Client: The target's chain ends in a phenylalanine, an exposed greasy ring with acidic side chains nearby. Which protein is it, and what meets that ring?

Target, large ribosomal subunit protein uL23: MSVKEVIYAPVATEKTMLMTESENKIVFMVHRKATRSDIKKEVEDLYKVKVQSIRVMTTKNGKKAIVKLKEEFSADDLAGRIGLF

Starting binder, a 69-residue minibinder: PSPKEIALAEFQAKLRRKHADFKAKMAKADAAVAAQGGSPRGKRRAHNRRRAHYRRLLSLQERFKREVL

In silico complex, binder last:
């Protein structure tokens, strides 16, 4: 049986890309049962960054997480590493 | 790797280069706006350039997905 995946994919829209550059935030689609703690741990472990804060929102298309990185890490650089662009 | 995986990797590398070039240009533009005291017109112009850039990146990604994948 596969281990449950917390983070599914980054969300790419004009707004999220502006947010990535201006606010150091990346938006992910996440598992509907994922907590902020689950998301923080997974992002930090998987991408070797430090998370400052997380805001979650549930939409009809799934659960989104807005993940703000600490200042020493660049969300714009991370977006490139994960294939957002 | 499959042909589609190769094409995707090459496409993503191209987009990263376009974004890096854009970021370099915007660093200079942002410095100019700051040197002018952060004028509202200068800030709005920088914001509009960013919006246009991201809109174009998204358009290229959508086209690639539709036509290649």
């Amino acid at each position: 049986m596969s281990v449950k995946e917390v983070i599914y994919a980054p969300v790419a829209t004009e707004k999220t890309m502006l947010m990535t550059e201006s606010e150091n935030k990346i938006v992910f689609m996440v598992h509907r049962k994922a907590t902020r703690s689950d998301i923080k741990k997974e992002v930090e472990d998987l991408y070797k960054v430090k998370v400052q804060s997380i805001r979650v929102m549930t939409t009809k298309n799934g659960k989104k997480a807005i993940v703000k990185l600490k200042e020493e890490f660049s969300a714009d650089d991370l977006a490139g590493r994960i294939g957002l662009f | 790797p499959s042909p589609k995986e190769i094409a995707l990797a090459e496409f993503q590398a191209k987009l990263r280069r376009k974004h890096a070039d854009f970021k370099a240009k915007m660093a200079k533009a942002d410095a100019a706006v700051a040197a002018q005291g952060g004028s509202p017109r200068g800030k709005r112009r920088a914001h509009n350039r960013r919006r246009a850039h991201y809109r174009r990146l998204l358009s290229l990604q959508e086209r690639f997905k539709r036509e290649v994948l």

Consultant: That ring is the target's F85. In the starting model, the binder's first helix brings L15, R16 and H19 against it. H19 and K23, further along that helix, also reach the target's D76. The second helix lies along the target's E14, M17, L18 and E21: the binder's R50 pairs with E21, R51 and R55 pair with E14, and Y54 and L58 cover the greasy surface between. Every structure and every binding outcome discussed here comes from computation, not from a laboratory measurement.

Client: The first trial makes three replacements: K to E at position 25, R to Q at position 49 and Q to R at position 61. In which direction do they push predicted binding?

Consultant: Upward, plainly, so all three carry forward. Positions 25 and 49 have no steady target contact before or after. On the second helix, Q61 uses its side chain to hydrogen-bond to the backbone of the target's L84, and R61 does the same. Y54 gives up its packing on E21. The contacts don't explain the gain, and the trial can't say which replacement earns it.

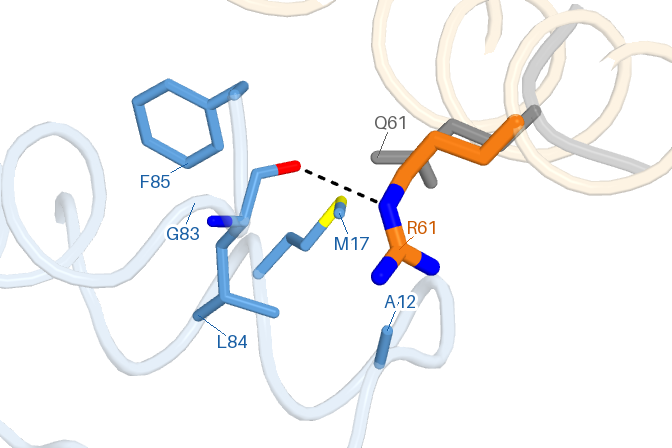
Q to R at position 61, with the old side chain in gray, the new one in orange and the target's A12, M17, G83, L84 and F85 in blue. The close-ups each come from a single predicted structure, whose polar contacts are dashed; the text goes by what most predictions agree on, which may be fewer bonds.

Client: Next, on the first helix, L to F at position 15 and K to L at position 23. Compared with the best design so far, is predicted binding to the target improved?

Consultant: No, it is predicted to decline, and the best design so far stays. F15 still packs on the target's F85, as L15 does. K23 packs on E21 and forms a salt bridge with D76; L23 keeps the packing but has no charge to offer D76. That lost pairing is a likely reason, though the two replacements aren't separated.

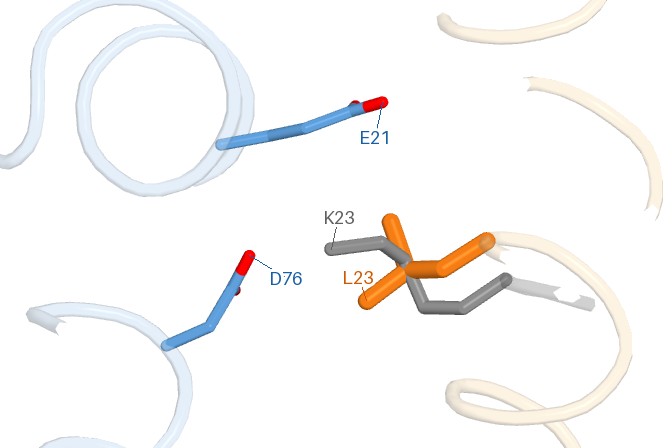
K to L at position 23, beside the target's E21 and D76.

Client: Now L to R at position 15 with R to Q at position 50. Does the binder become less sticky toward the target?

Consultant: Yes, far less sticky by prediction, so neither is kept. L15 rests on F85, while R50, on the second helix, packs on L18 and E21 and pairs with E21's charge. With both changed, the model no longer places the binder reliably, so new contacts can't be read. Q50 is uncharged, and losing the attraction to E21 probably hurts.

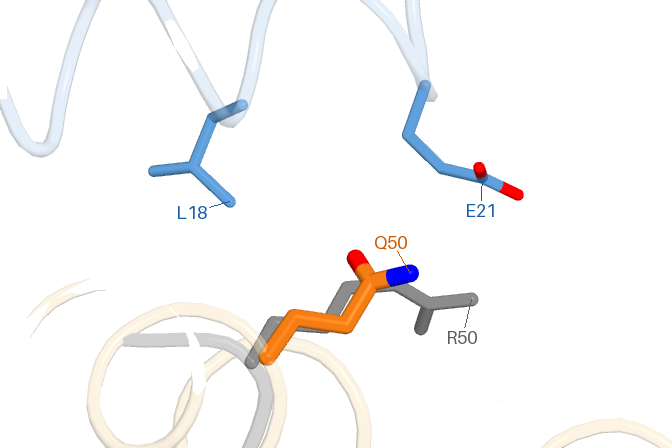
R to Q at position 50, beside the target's L18 and E21.

Client: True or false: with H to Y at position 19, R to Y at position 55 and R to F at position 61, the binder is no longer predicted to bind as well as the best design so far?

Consultant: True; it is predicted to bind far less well, and the best design so far is unchanged. Before the trial, H19 hydrogen-bonds to D76 and packs on F85, R55 pairs with E14, and R61 hydrogen-bonds to the backbone of L84. Afterward there is no dependable pose to compare. Y55 can't supply the positive charge that E14 had opposite it, which may be part of the loss.

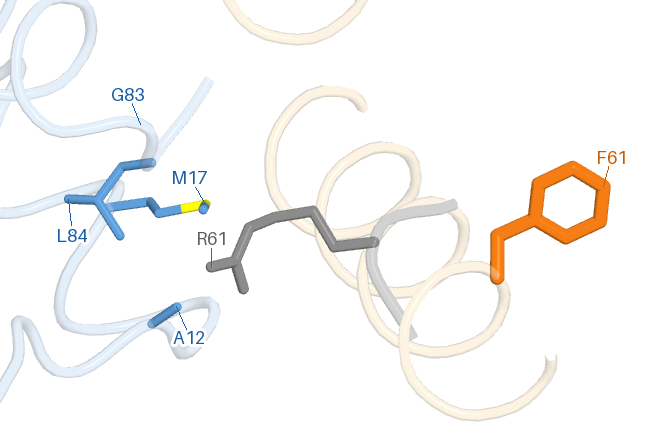
R to F at position 61, laid onto the earlier design's pose, near the target's A12, M17, G83 and L84.

Client: Take L to R at position 15, R to M at position 50 and L to E at position 58. Are they predicted to strengthen or weaken binding?

Consultant: Predicted to weaken it, by a large margin, so all three are dropped. L58 sits on the second helix, packed against the target's A12, T13, E14 and M17. The model finds no trustworthy arrangement for the new trio. E58 would bring a negative charge into a greasy spot beside the equally negative E14, a probable contributor that the trial doesn't isolate.

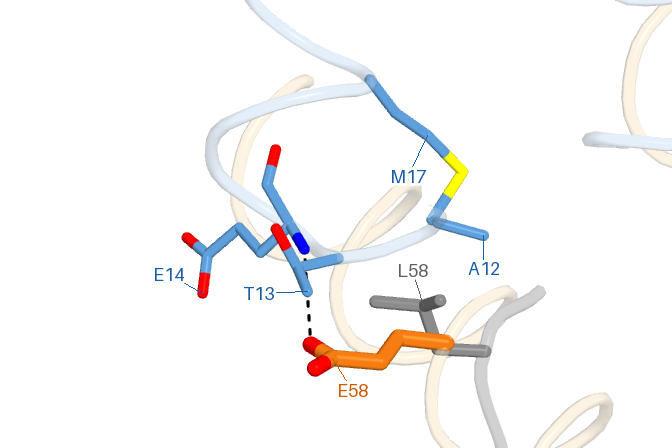
L to E at position 58, beside the target's A12, T13, E14 and M17.

Client: A single replacement now: R to H at position 61. Which way does predicted binding go?

Consultant: Downward, so R61 stays. H61 still hydrogen-bonds to the backbone of L84. Elsewhere, the binder's R16 loses its packing on G80. The contact at position 61 survives, so it doesn't explain the drop; histidine's shorter reach and weaker positive charge may matter. Because nothing else changes, this trial does isolate a preference for R over H here.

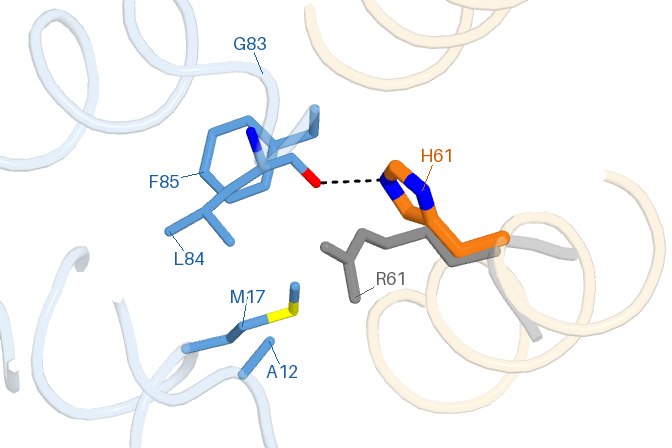
R to H at position 61, near the target's A12, M17, G83, L84 and F85.

Client: Another single one, at the start of the first helix's contacts: Q to Y at position 12. Is binding predicted to improve on the best design so far?

Consultant: No, it is predicted to decline, and Q12 is retained. Q12 makes only slight contact with the target's G83 and F85. Y12 does more on paper: it packs on both and its side chain hydrogen-bonds to the backbone of G83, while Y54 also gains packing on E14. The listed contacts don't explain why the prediction falls. More contacts need not mean a better design.

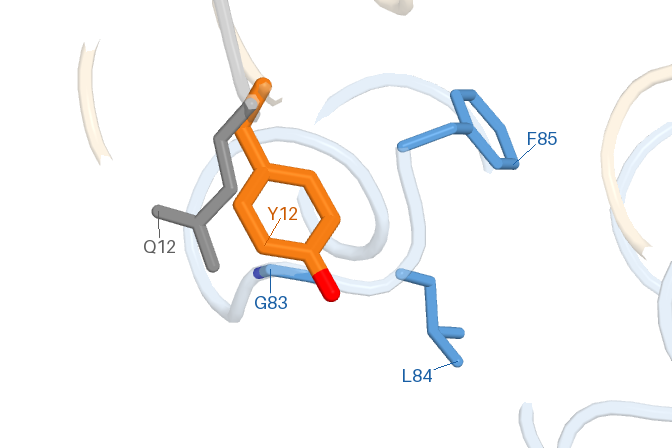
Q to Y at position 12, near the target's G83, L84 and F85.

Client: With R to Y at position 51, L to S at position 58 and R to T at position 61, all on the second helix, is the binder less sticky toward the target?

Consultant: Yes, much less sticky in the prediction, and none of the three is kept. R51 had paired with E14, L58 had covered A12, T13, E14 and M17, and R61 had held the backbone of L84. The model can't place this version with any confidence. S58 is small and polar, so it probably covers that greasy patch poorly, but the blame can't be divided.

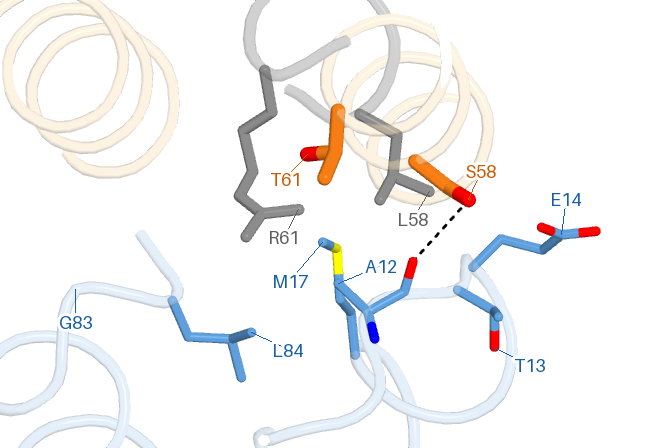
L to S at position 58 and R to T at position 61, near the target's A12, T13, E14, M17, G83 and L84.

Client: True or false: with R to Q at position 51 and L to Q at position 57, predicted binding falls short of the best design so far?

Consultant: True; it is predicted to bind less well, and the earlier side chains remain. R51 loses its salt bridge with E14, and Q51 only grazes E14 and L18. L57 packs on F85, whereas Q57 makes marginal contact there. Trading a charge and a greasy side chain for two neutral polar ones likely weakens both spots, though their shares are unknown.

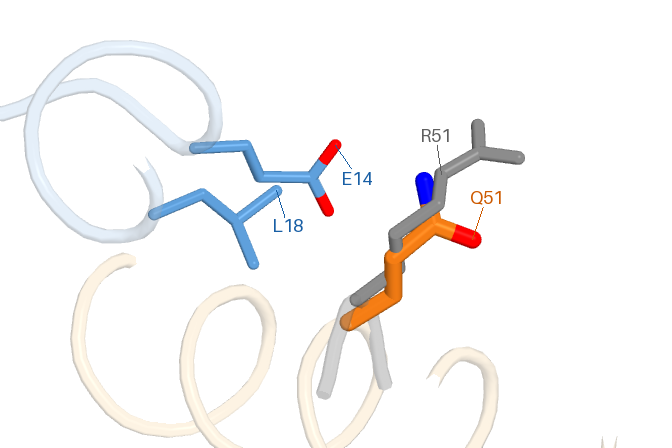
R to Q at position 51, beside the target's E14 and L18.

Client: Now R to W at position 16 and H to R at position 19 on the first helix, with L to F at position 58 on the second. Predicted to strengthen or weaken binding?

Consultant: Predicted to weaken it greatly, so the best design so far stands. W16 packs on D77 and G80, where R16 had packed on G80 and F85. R19 gains a salt bridge with D76, and F58 touches the same four target residues as L58. Y54 and R61 pick up packing on E21 and F85. But R51 loses both its packing and its salt bridge with E14, which may outweigh those gains. Which replacement causes that isn't shown.

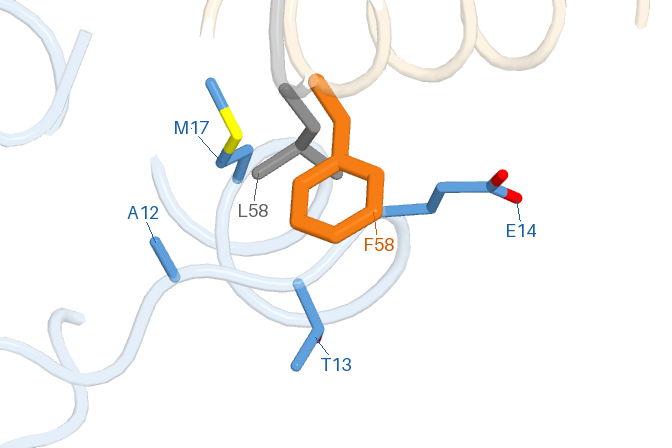
L to F at position 58, beside the target's A12, T13, E14 and M17.

Client: Position 57 alone, L to F. In which direction does it push predicted binding?

Consultant: Downward, so L57 stays. Both side chains pack on the target's F85, so the contact list offers no explanation. The bulk of the added ring may be unwelcome, but that is only an inference. The comparison itself is clean: nothing else was replaced.

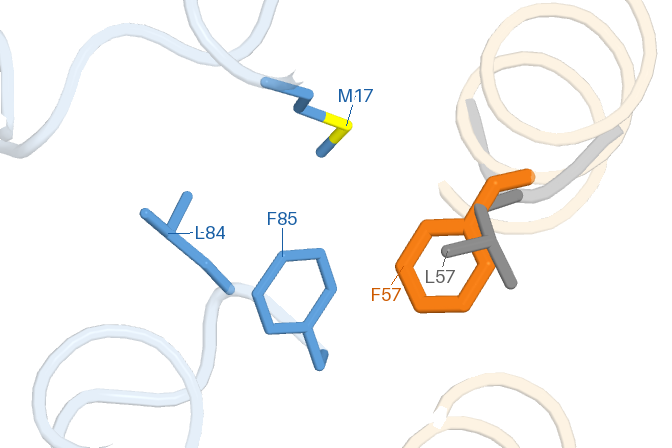
L to F at position 57, near the target's M17, L84 and F85.

Client: Consider L to M at position 15 with R to E at position 50. Does this pair bring a predicted improvement?

Consultant: No, predicted binding declines sharply, and both are discarded. M15 still packs on F85. At position 50, the salt bridge with E21 is replaced by two negative charges close together, which should repel. R16 also loses its packing on F85, and Y54 its hydrogen bond to E21. The charge reversal is the likelier culprit, but the pair was tested together.

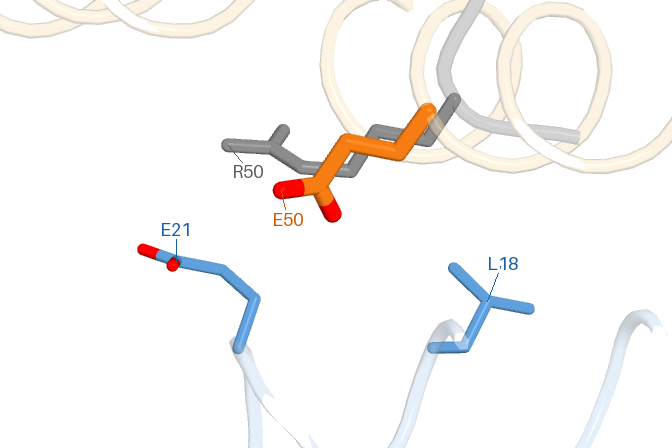
R to E at position 50, beside the target's L18 and E21.

Client: With L to E at position 15 and R to H at position 55, does the binder become less sticky toward the target?

Consultant: Yes, less sticky by prediction, so the best design so far is unchanged. E15 has only a faint contact with F85, and H55 only a faint one with E14, where R55 had packed and formed a salt bridge. R16 loses G80, H19 loses its packing on D76, and R51 shifts its packing from E14 to L18, while Y54 gains E14. A charged E15 probably suits the greasy F85 less than leucine does.

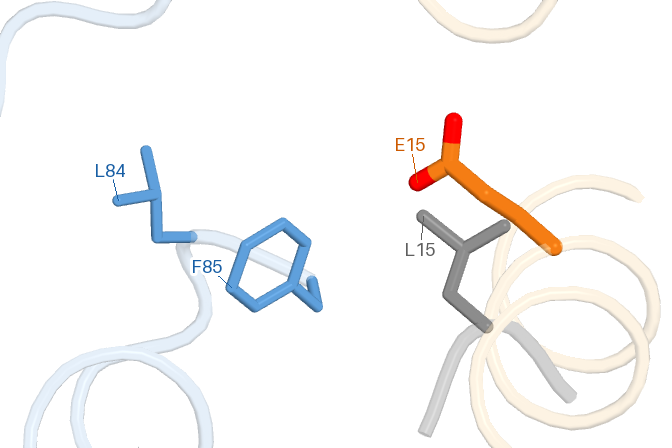
L to E at position 15, near the target's L84 and F85.

Client: True or false: with R to E at position 50, R to Y at position 51 and R to K at position 55, the binder is predicted to bind less well than the best design so far?

Consultant: True, and by a wide margin; the three arginines remain. They had faced the target's acids, R50 at E21 and the other two at E14. The changed binder has no pose worth interpreting. K55 keeps a positive charge, but E50 reverses one and Y51 removes another, so weaker attraction to this acidic face is a reasonable inference.

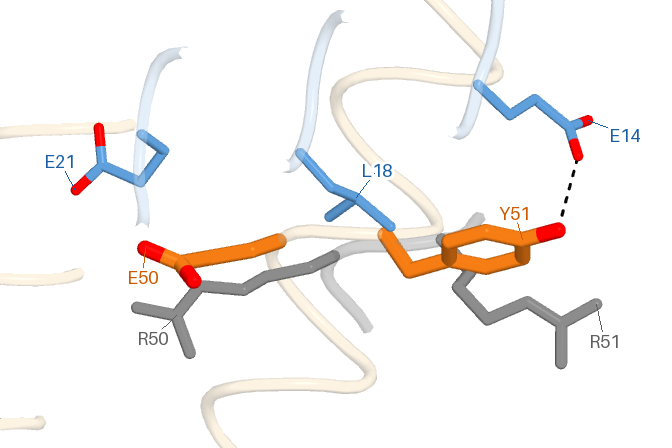
R to E at position 50 and R to Y at position 51, beside the target's E14, L18 and E21.

Client: Next, E to R at position 25 and Y to F at position 54. Are they predicted to strengthen or weaken binding?

Consultant: Predicted to strengthen it, plainly, and both carry forward. R25 has no steady target contact, nor did E25. Y54 had packed on M17 and L18 and hydrogen-bonded to E21; F54 gives up that bond but packs on M17, L18, E21 and F85. F22 now packs on E21, and K23 moves its salt bridge from D76 to E21. A greasier ring likely suits M17, L18 and F85, though position 25 could also contribute.

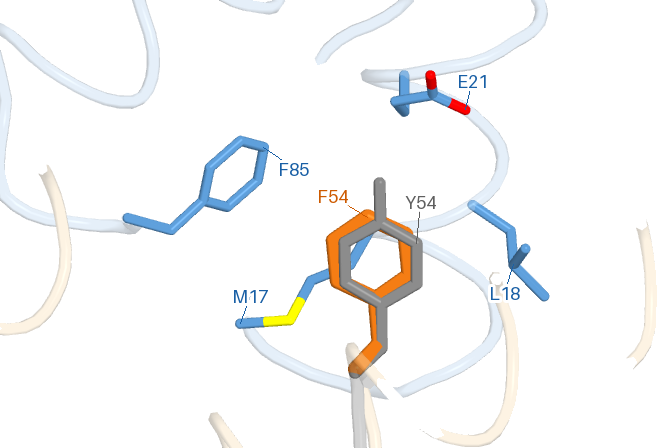
Y to F at position 54, near the target's M17, L18, E21 and F85.

Client: On that new best design, K to R at position 23 and R to M at position 51. Which way does predicted binding move?

Consultant: Nowhere; it stays about where it was, and the pair isn't adopted. R23 forms its salt bridge with D76 instead of E21. M51 still packs on E14 and L18 but loses the charge pairing with E14. F22 loses E21, while R16 gains a side-chain hydrogen bond to the backbone of G80 and a backbone-to-backbone one with F85. Gains and losses may simply offset.

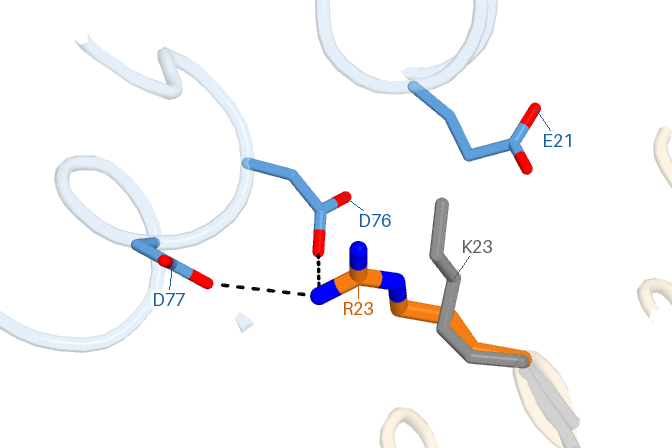
K to R at position 23, near the target's E21, D76 and D77.

Client: Position 57 again, by itself: L to V. Is predicted binding better than that of the best design so far?

Consultant: Yes, it is plainly improved in the prediction, and V57 carries forward. L57 packs on the target's F85; V57 packs on M17 instead. Valine is smaller but still greasy, which may suit this spot. As the only replacement, it accounts for the predicted gain.

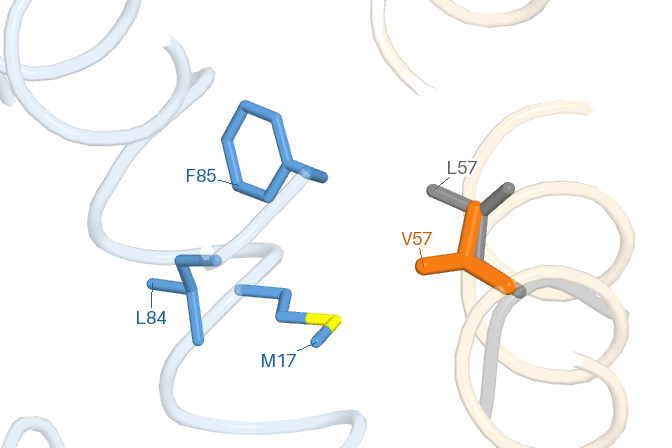
L to V at position 57, near the target's M17, L84 and F85.

Client: Now L to Y at position 15, F to W at position 54 and L to E at position 58. Is this binder less sticky toward the target?

Consultant: Yes, far less sticky by prediction, so the best design so far holds. Y15 keeps F85. W54 keeps all of F54's contacts and adds packing on E14 and a hydrogen bond to E21. E58, however, keeps only T13 from L58's packing; its side chain hydrogen-bonds to the backbone of E14 while its charge sits near E14's like charge. That repulsion is the likeliest fault, though R16 also loses G80 and R51 its packing on E14.

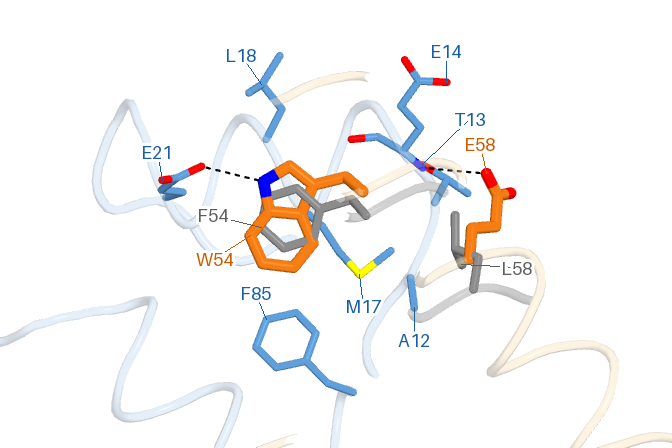
F to W at position 54 and L to E at position 58, near the target's A12, T13, E14, M17, L18, E21 and F85.

Client: True or false: with R to Q at position 16, F to A at position 22 and F to M at position 54, the binder is no longer predicted to match the best design so far?

Consultant: True; it is predicted to bind far less well, and all three are rejected. Q16 hydrogen-bonds to the backbone of G80 and, through its own backbone, to that of F85. M54 keeps F54's contacts and adds E14. A22 is too small to keep F22's packing on E21, a visible loss, although M26 now packs there. That alone hardly explains so large a fall, and the three aren't separated.

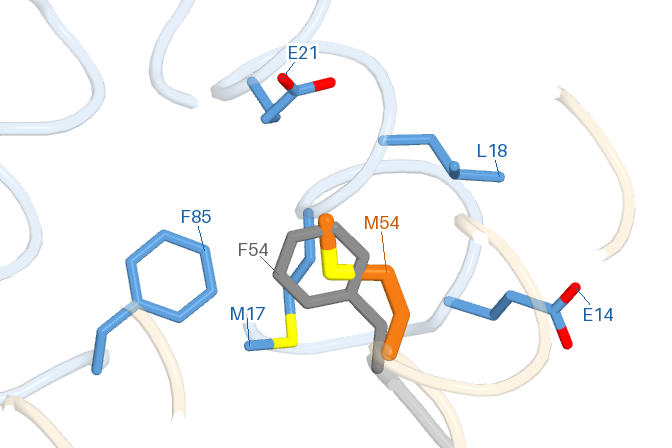
F to M at position 54, near the target's E14, M17, L18, E21 and F85.

Client: Which design finishes as the overall best, then?

Consultant: The one that took V57. It differs from the start at five positions: R25, Q49, F54, V57 and R61. Its predicted binding is far better than the start's, and its modelled interface is confident.

Final binder: PSPKEIALAEFQAKLRRKHADFKARMAKADAAVAAQGGSPRGKRRAHNQRRAHFRRVLSLRERFKREVL

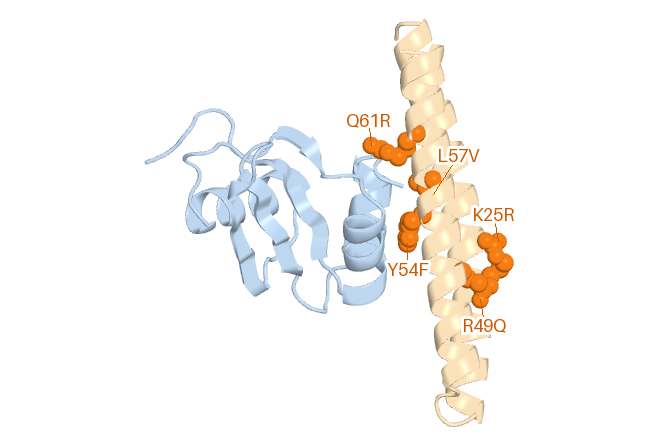
The whole final complex, with the target in pale blue, the binder in pale orange and the side chains that differ from the start as orange spheres.

Client: What does this target want from a binder?

Consultant: The predictions favor greasy side chains over its greasy patches and positive charges facing its acids. On the second helix, L58 covers A12, T13, E14 and M17; E, S and F there all appear in far weaker designs, though always with other replacements. F54 spans M17, L18, E21 and F85, and its arrival coincides with a gain. Position 57 gives the cleanest lesson: V is favored over L, and L over F.

For charge, R50 facing E21 and R55 facing E14 are the ones to keep. Every design that changes either is predicted to be weaker, but never from that change alone. R51 also pairs with E14, yet M51 alongside R23 costs nothing overall, so its charge looks less essential. R61, reaching the backbone of G83 and L84, is favored over H in a direct test.

On the first helix, L15 against F85 is the safe choice, although its alternatives were never tested alone. H19 at D76 and K23 near E21 and D76 are worth keeping, with R a possible stand-in at position 23. Q12 is favored over Y even though Y makes more contacts.

Above all, the predictions advise against negative charge at positions 50 and 58, close to the target's own acids, and against judging a replacement by its number of contacts.